Mutating a nanobody against a bacterial amidase

The surface that this nanobody covered on its target, a bacterial N-acetylmuramoyl-L-alanine amidase, consisted of one face of a helix and two neighbouring loops. It mixed greasy and aromatic side chains with polar and positively charged ones.

Target sequence: MNKITIHSSATPASMDIGAKHIRQWHMAKGWHDIGYHWVIQRDGTLEKGRSTTLPGAHVKGHNRDNIGICLIGGMNAQHQPENNFTPAQMHTLQTALLLLTEHHSLGQQDIYAHNELNPNTSCPSFNLKQWLSRTFY

Starting nanobody (a 117-residue VHH): EVQLVESGGGLVQPGGSLRLSCAASGGTISTYWMGWFRQAPGKEREFVAAILPVSGLTAYADSVKGRFTISADNSKNTAYLQMNSLKPEDTAVYYCAKWDPEGNADWGQGTLVTVSS

Backbone model:
């Protein structure tokens, strides 16, 4: 694994869903399984998605050796980008990133926002680099 | 481009029921989240309910759980919102939406629901 990429589900904050909803959505679109390796629910629960031994399906052209983590939320009720993630979600993200970067011998420079790899999206609807600098500094 | 047309809004007394419909044309709804949002006068729009029609999976805002039921009929390319035990705070313009995993959304024009004695 060479990268970790952070996503949102692009759903309203009050739409409380998890990995099973995302899995069905992706399979309805023709995928074999959920595209993300990890999902973080509104209450901070960390769920396993696709096996980390398999390439994800979360960033076209960048799925090989790239762990995908999805935060549930990221849109307001007008379907515009919004940083609406809960403190519990951000705490879980911090813990997950610490464990994954240690396990895969990665640094902060190997953690990407979806929109850094695909400029055509606002995903994950928050400034990842700023959050990383305040969280891991 | 998908067009969404809501219907079924109206005036109802507290405790009453209404059924909203959202008919889609120009594309299928079955593989997308279909949802209802509402906006009361002077308030921010809020999420109400969503369904993934191909699987039947649903999600509801806490304020409507147990009172509202979202459903879909794939053969009619239509989503429905059954609203029971209506309260004055349910008064709003109700909007149907369809959105994809990349965050693009199509919206209806809205249907007014008024709950008043």

Residues are numbered sequentially along each chain, not by an antibody scheme. All structures and outcomes here came from a computer model's view of the interface, not from the bench.

At the start, the binder's CDR2 lay against Lys20, His21, Gln24 and Trp25 of the target helix, while CDR1 reached Ala28 and Lys29. CDR3 met the target's Met15, Trp25, Lys29 and His79, and framework residues covered the loops around target Pro12 and Ala77. Each round mutated the best design so far, called the parent, and was judged against it.

1. P101D+G103A was assessed, and the binder was predicted to outperform the starting design. In CDR3, Pro101 had rested against the target's Trp25 and Lys29. Asp101 kept the Trp25 contact and formed a salt bridge with Lys29. Gly103's backbone hydrogen bond to target His79 gave way to one from binder Glu102, leaving Ala103 only grazing the loop, and binder Val54 gained contact with target Ala28. The charge pairing was a plausible source of the gain, though neither mutation was tested alone. This variant became the parent.

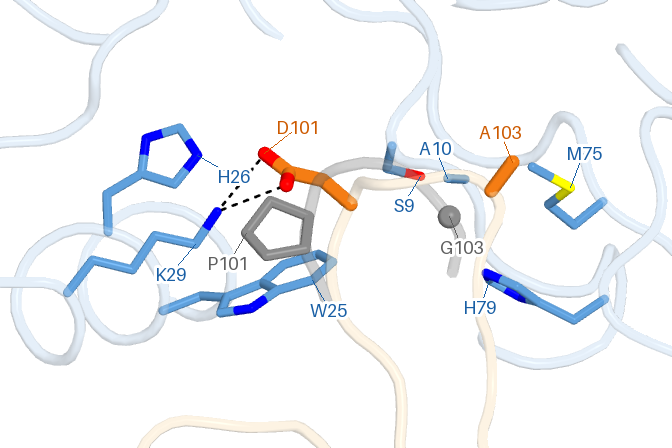
P101D+G103A near target Trp25, Lys29, Met75 and His79, with old side chains in gray, new ones in orange and target residues in blue. In every panel, a dashed line is a polar contact in that particular model; the text follows the consensus of the predictions, so the two can differ.

2. T31W+T58Y was tried, and predicted binding held steady. Both threonines had been at the fringe of the interface. In CDR1, the new Trp31 leaned on target Lys29 and made a backbone hydrogen bond to target Trp25, while Tyr58 in CDR2 made one to target His21. Binder Trp33 reached target Ile17, but Val54 lost the target's Ala28. The larger rings brought no apparent net benefit, and the parent was kept.

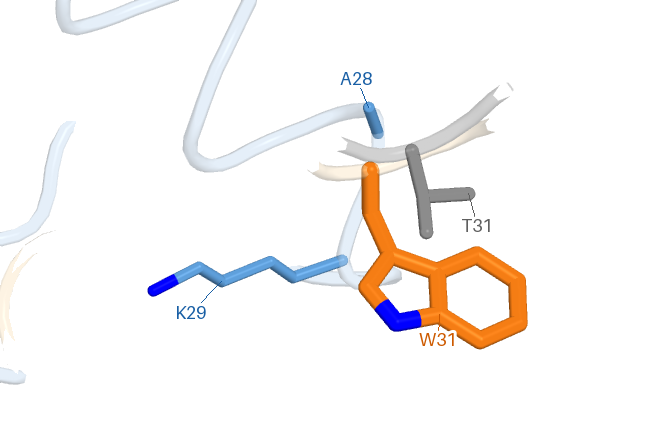
T31W beside target Ala28 and Lys29.

3. The L52R+L57V variant was built from the parent and was the weaker binder in the model. Of these CDR2 leucines, Leu52 had covered target Gln24 and Trp25, and Leu57 had spanned Lys20, His21 and Gln24. Arg52 lost Gln24, and the shorter Val57 lost Lys20. Binder Asp101 also lost its salt bridge. New hydrogen bonds from CDR3 to target Ala10 and Thr121 apparently could not offset this and the thinner cover on the helix.

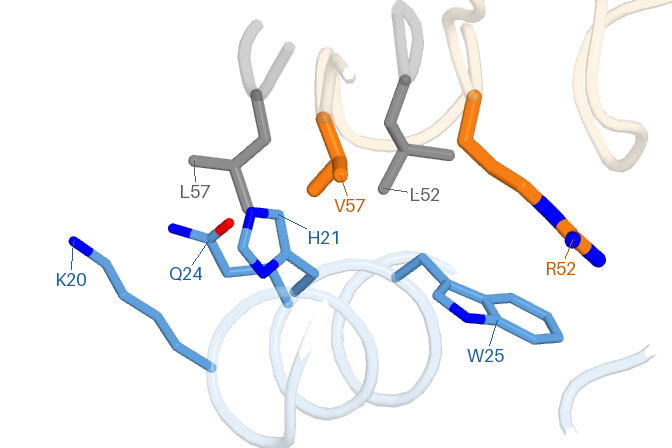
L52R+L57V with target Lys20, His21, Gln24 and Trp25.

4. When S55T+A103R was assessed, the binder was predicted to underperform the parent. Ser55 in CDR2 had touched target Gln24, and Thr55 hydrogen-bonded to it, but binder Leu52 lost its own contact there. In CDR3, Arg103 took over the backbone hydrogen bond to target His79 from Glu102. The new bonds seemed to displace existing contacts more than add to them.

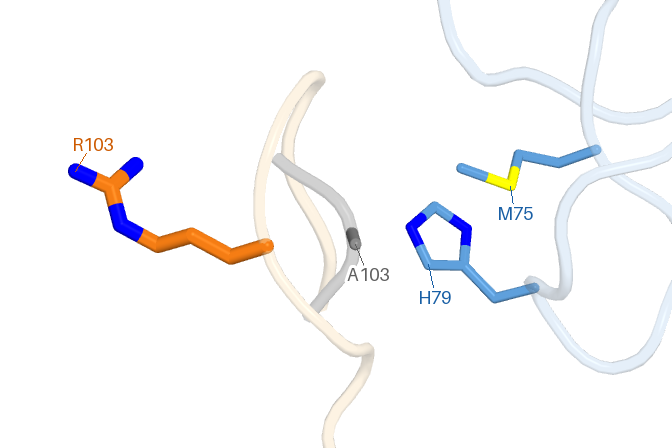
A103R beside target Met75 and His79.

5. L52Y+D101N was tried, and binding dropped, according to the model. Tyr52 lay on target Trp25 and Ala28 instead of Gln24 and Trp25, and binder Trp33 and Val54 each lost a helix contact. Neutral Asn101 stayed on Trp25 and gained a backbone hydrogen bond to target His79, but could not form a salt bridge. Binder Asp100 paired with target Lys29 instead, so disturbed packing may have mattered as much as the missing charge.

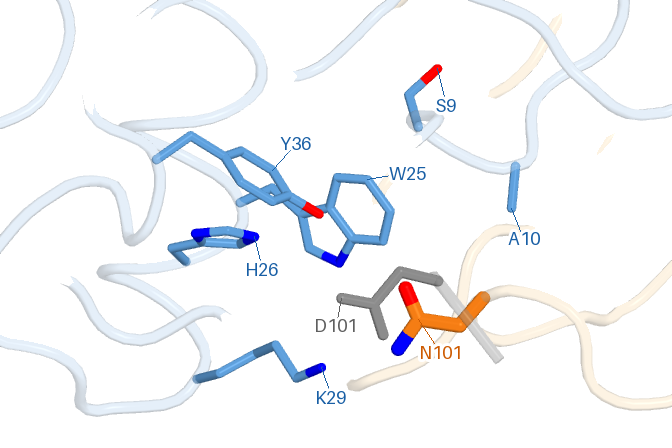
D101N with target Trp25, His26 and Lys29.

6. Built from the parent, the L52F+L57A variant was predicted to be a far weaker binder. Phe52 kept the leucine's contacts with target Gln24 and Trp25 and added Ala28. Ala57, however, lost Lys20 and only brushed His21 and Gln24. In CDR3, Ala103 settled against target Met75, while Glu102 lost its bond to His79. Removing most of side chain 57 probably uncovered part of the helix, although the phenyl ring may also have fitted poorly.

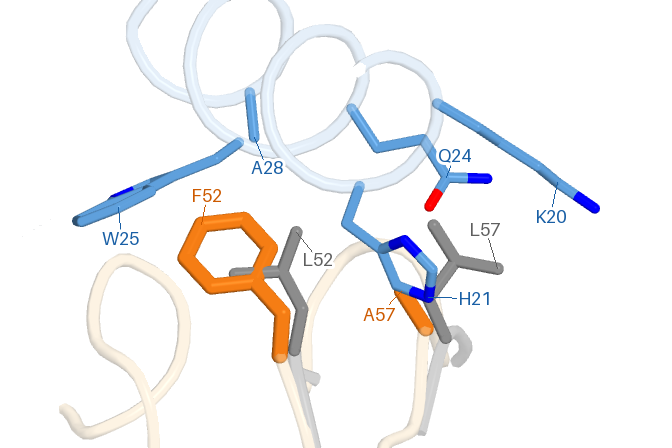
L52F+L57A along target Lys20, His21, Gln24, Trp25 and Ala28.

7. L52S+S55Y was assessed, and the model placed the binder far below the parent. Small, polar Ser52 lost target Gln24 and scarcely reached Trp25. Tyr55 spread beyond the serine's single contact to cover Gln24, Met27 and Ala28. Extra bulk further along the helix seemingly could not replace a hydrophobic side chain against the target's tryptophan ring.

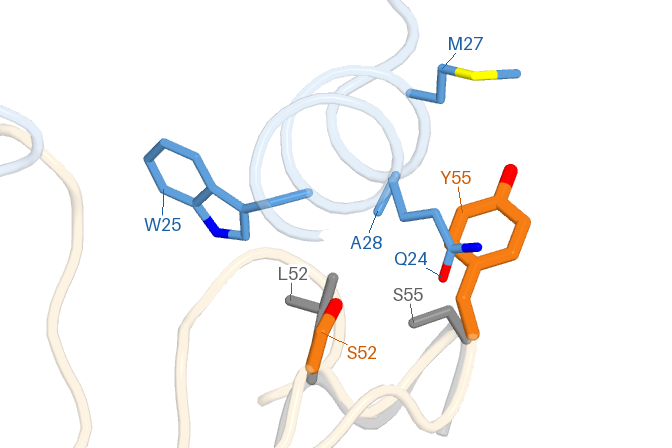
L52S+S55Y with target Gln24, Trp25, Met27 and Ala28.

8. N104Y+A105T was tried, and modelled binding fell. In CDR3, Asn104 had only skimmed target His79, and Tyr104 found no lasting partner. Thr105 hydrogen-bonded to His79, where Ala105 had simply packed. Binder Glu102 lost its bond to that histidine, and Val54 lost target Ala28. As in round 4, one bond to His79 was traded for another, perhaps with some strain in CDR3.

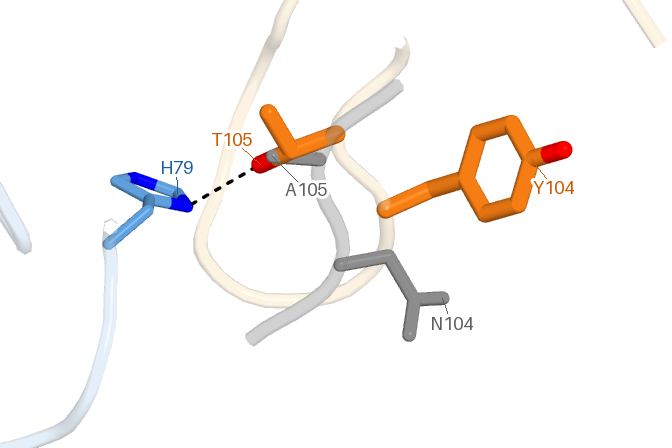
N104Y+A105T beside target His79.

9. The L52G+L57K variant was made from the parent and was computed to be a far weaker binder. The model could not place it reliably, so its contacts were unknown. Glycine removed the side chain that had covered target Gln24 and Trp25, and lysine put a positive charge where leucine had met target Lys20. Either could have undermined the fit of CDR2.

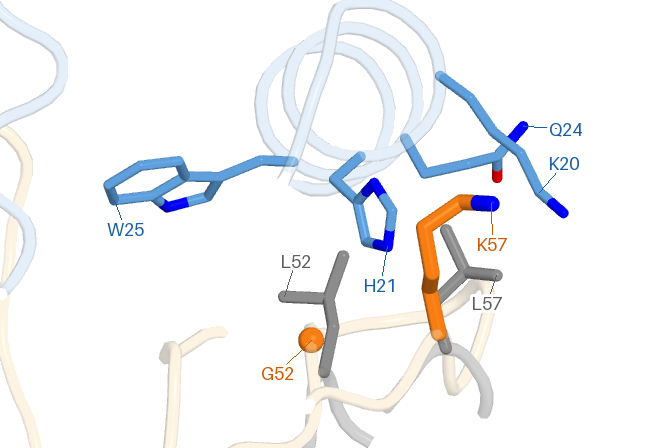
L52G+L57K laid onto the parent's pose, with target Lys20, His21, Gln24 and Trp25.

10. L57I was assessed, and the binder was predicted to outperform the parent. Ile57 touched the same target residues as the leucine: Lys20, His21 and Gln24. The gain belonged to this single mutation, but the contacts did not explain it. Isoleucine branches closer to the backbone, which may have steadied CDR2 while keeping the reach that valine lacked. This variant became the parent.

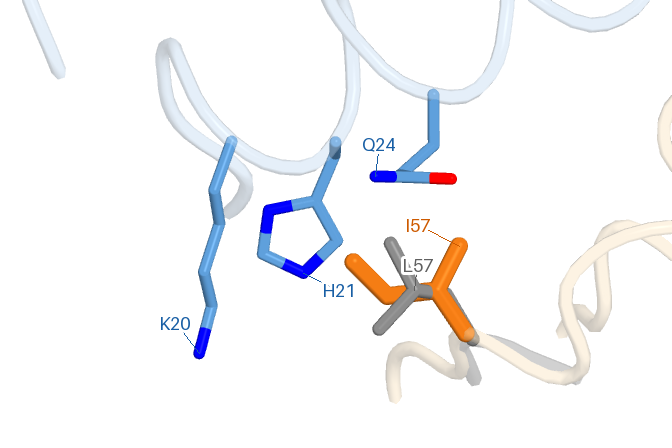
L57I against target Lys20, His21 and Gln24.

11. L52P+S55G was tried, and predicted binding dropped sharply. Pro52 lost target Gln24 and kept only a faint touch on Trp25, while Gly55 lost steady contact with the target. Binder Thr31 and Ile57 gained backbone hydrogen bonds to target Trp25 and Gln24, respectively, and Thr31 also met Lys29. These apparently counted for little against the lost packing, and proline and glycine may also have reshaped CDR2.

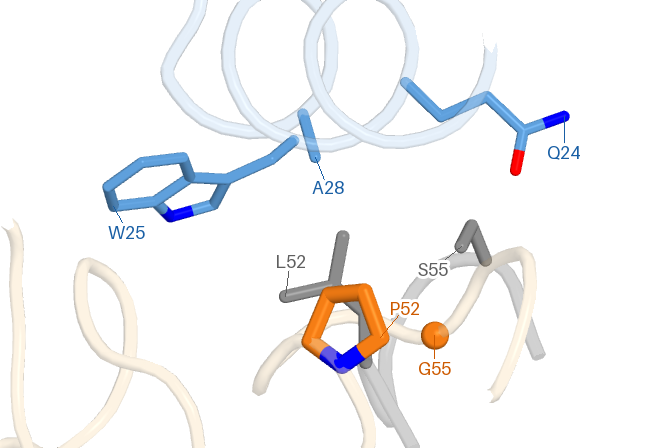
L52P+S55G near target Gln24, Trp25 and Ala28.

12. The I57V+D101E variant, built from the parent, was the weaker binder by prediction. Val57 again fell short of target Lys20. The longer Glu101 kept the Trp25 contact and the Lys29 salt bridge and added a hydrogen bond to target His26, but binder Glu102 lost its bond to His79. The shortened side chain at 57 was a likely contributor, though the glutamate may have shifted CDR3 as well.

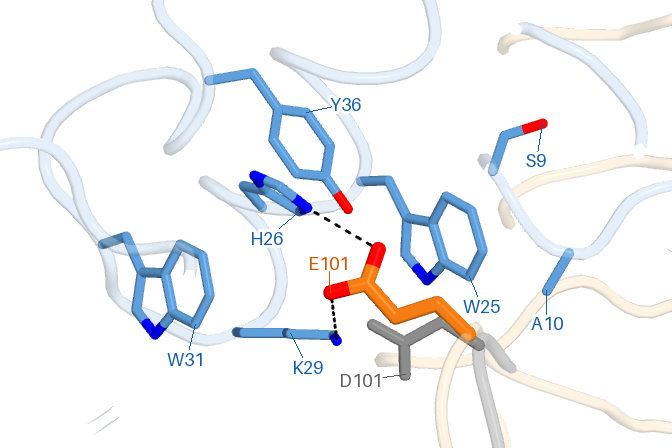
D101E with target Trp25, His26 and Lys29.

13. On assessing L52D+I57P, the model found that the binder badly underperformed the parent, and it produced no trustworthy complex. Aspartate put a charge where leucine had lain on target Gln24 and Trp25. Proline constrained the backbone where isoleucine had spanned Lys20, His21 and Gln24. As in round 9, giving up both large aliphatic side chains probably left CDR2 with little hold on the helix.

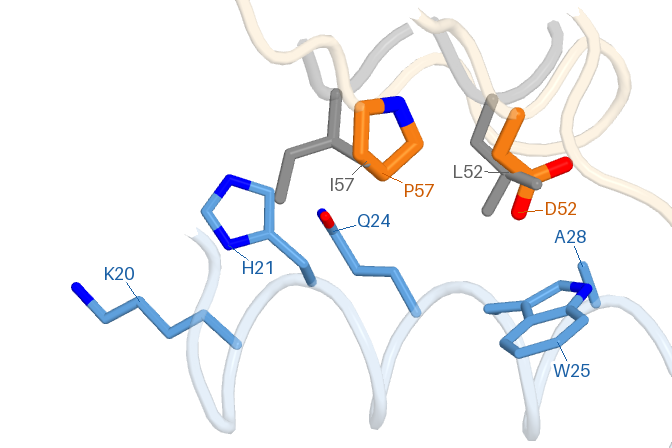
L52D+I57P with target Lys20, His21, Gln24 and Trp25.

14. T31G+E102G was tried, and binding rose in the model. Thr31 had only grazed target Trp25 and Ala28, whereas Gly31 made a backbone hydrogen bond to Trp25. Gly102 kept the backbone bond to target His79, which therefore needed no glutamate side chain. Binder Ser30 gained a hydrogen bond to the backbone of target Ala28, and Asp100 settled on Trp25. The glycines may have let CDR1 and CDR3 sit more snugly, since the bond at 31 had also appeared in rounds 2 and 11 without a gain. This variant became the parent.

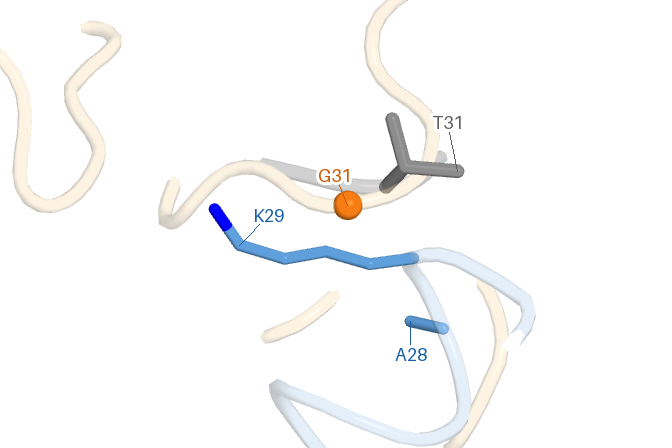
T31G beside target Ala28 and Lys29.

15. The L52Q+S55D variant was built from the parent and was predicted to bind far more weakly. Gln52 still touched target Trp25 but lost Gln24, while Asp55 kept the serine's contact with Gln24. The hydrogen bonds from binder Ser30 to target Ala28 and from binder Thr58 to target His21 disappeared. Making CDR2 more polar apparently loosened its seat on the helix, and the parent was retained.

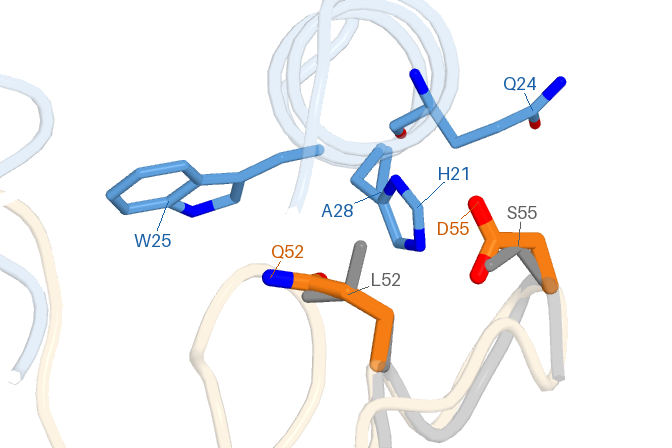
L52Q+S55D with target His21, Gln24, Trp25 and Ala28.

The best design was the one from round 14, carrying T31G+L57I+P101D+E102G+G103A. Its interface was modelled with confidence, and it was predicted to bind far better than the starting nanobody.

Final sequence: EVQLVESGGGLVQPGGSLRLSCAASGGTISGYWMGWFRQAPGKEREFVAAILPVSGITAYADSVKGRFTISADNSKNTAYLQMNSLKPEDTAVYYCAKWDDGANADWGQGTLVTVSS

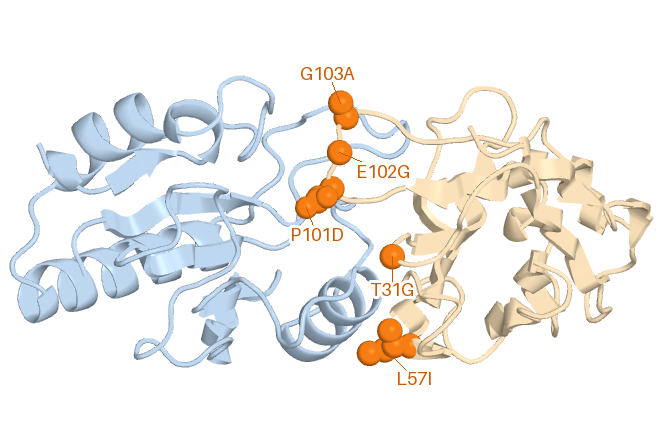
The final complex, with the target in pale blue, the binder in pale orange and the side chains that differ from the start as orange spheres.

Against this target, the predictions favored a close-fitting aliphatic cover for the helix: binder Leu52 on target Gln24 and Trp25, and Ile57 across Lys20, His21 and Gln24, with a small serine at 55. Every replacement of Leu52 fared worse, although each came with a second mutation. The best design also paired Asp101 with target Lys29, and used glycines at 31 and 102 for backbone bonds to target Trp25 and His79. Binder Trp33, Phe37, Phe47, Trp99 and Trp107 supplied aromatic packing on the helix and loops, but were never varied.

The predictions argued against short, charged or proline side chains at 52 and 57, and showed no benefit from variants with added bulk at 31, 55, 58, 103 or 104. A new hydrogen bond was a poor guide to success when existing contacts were lost to make it.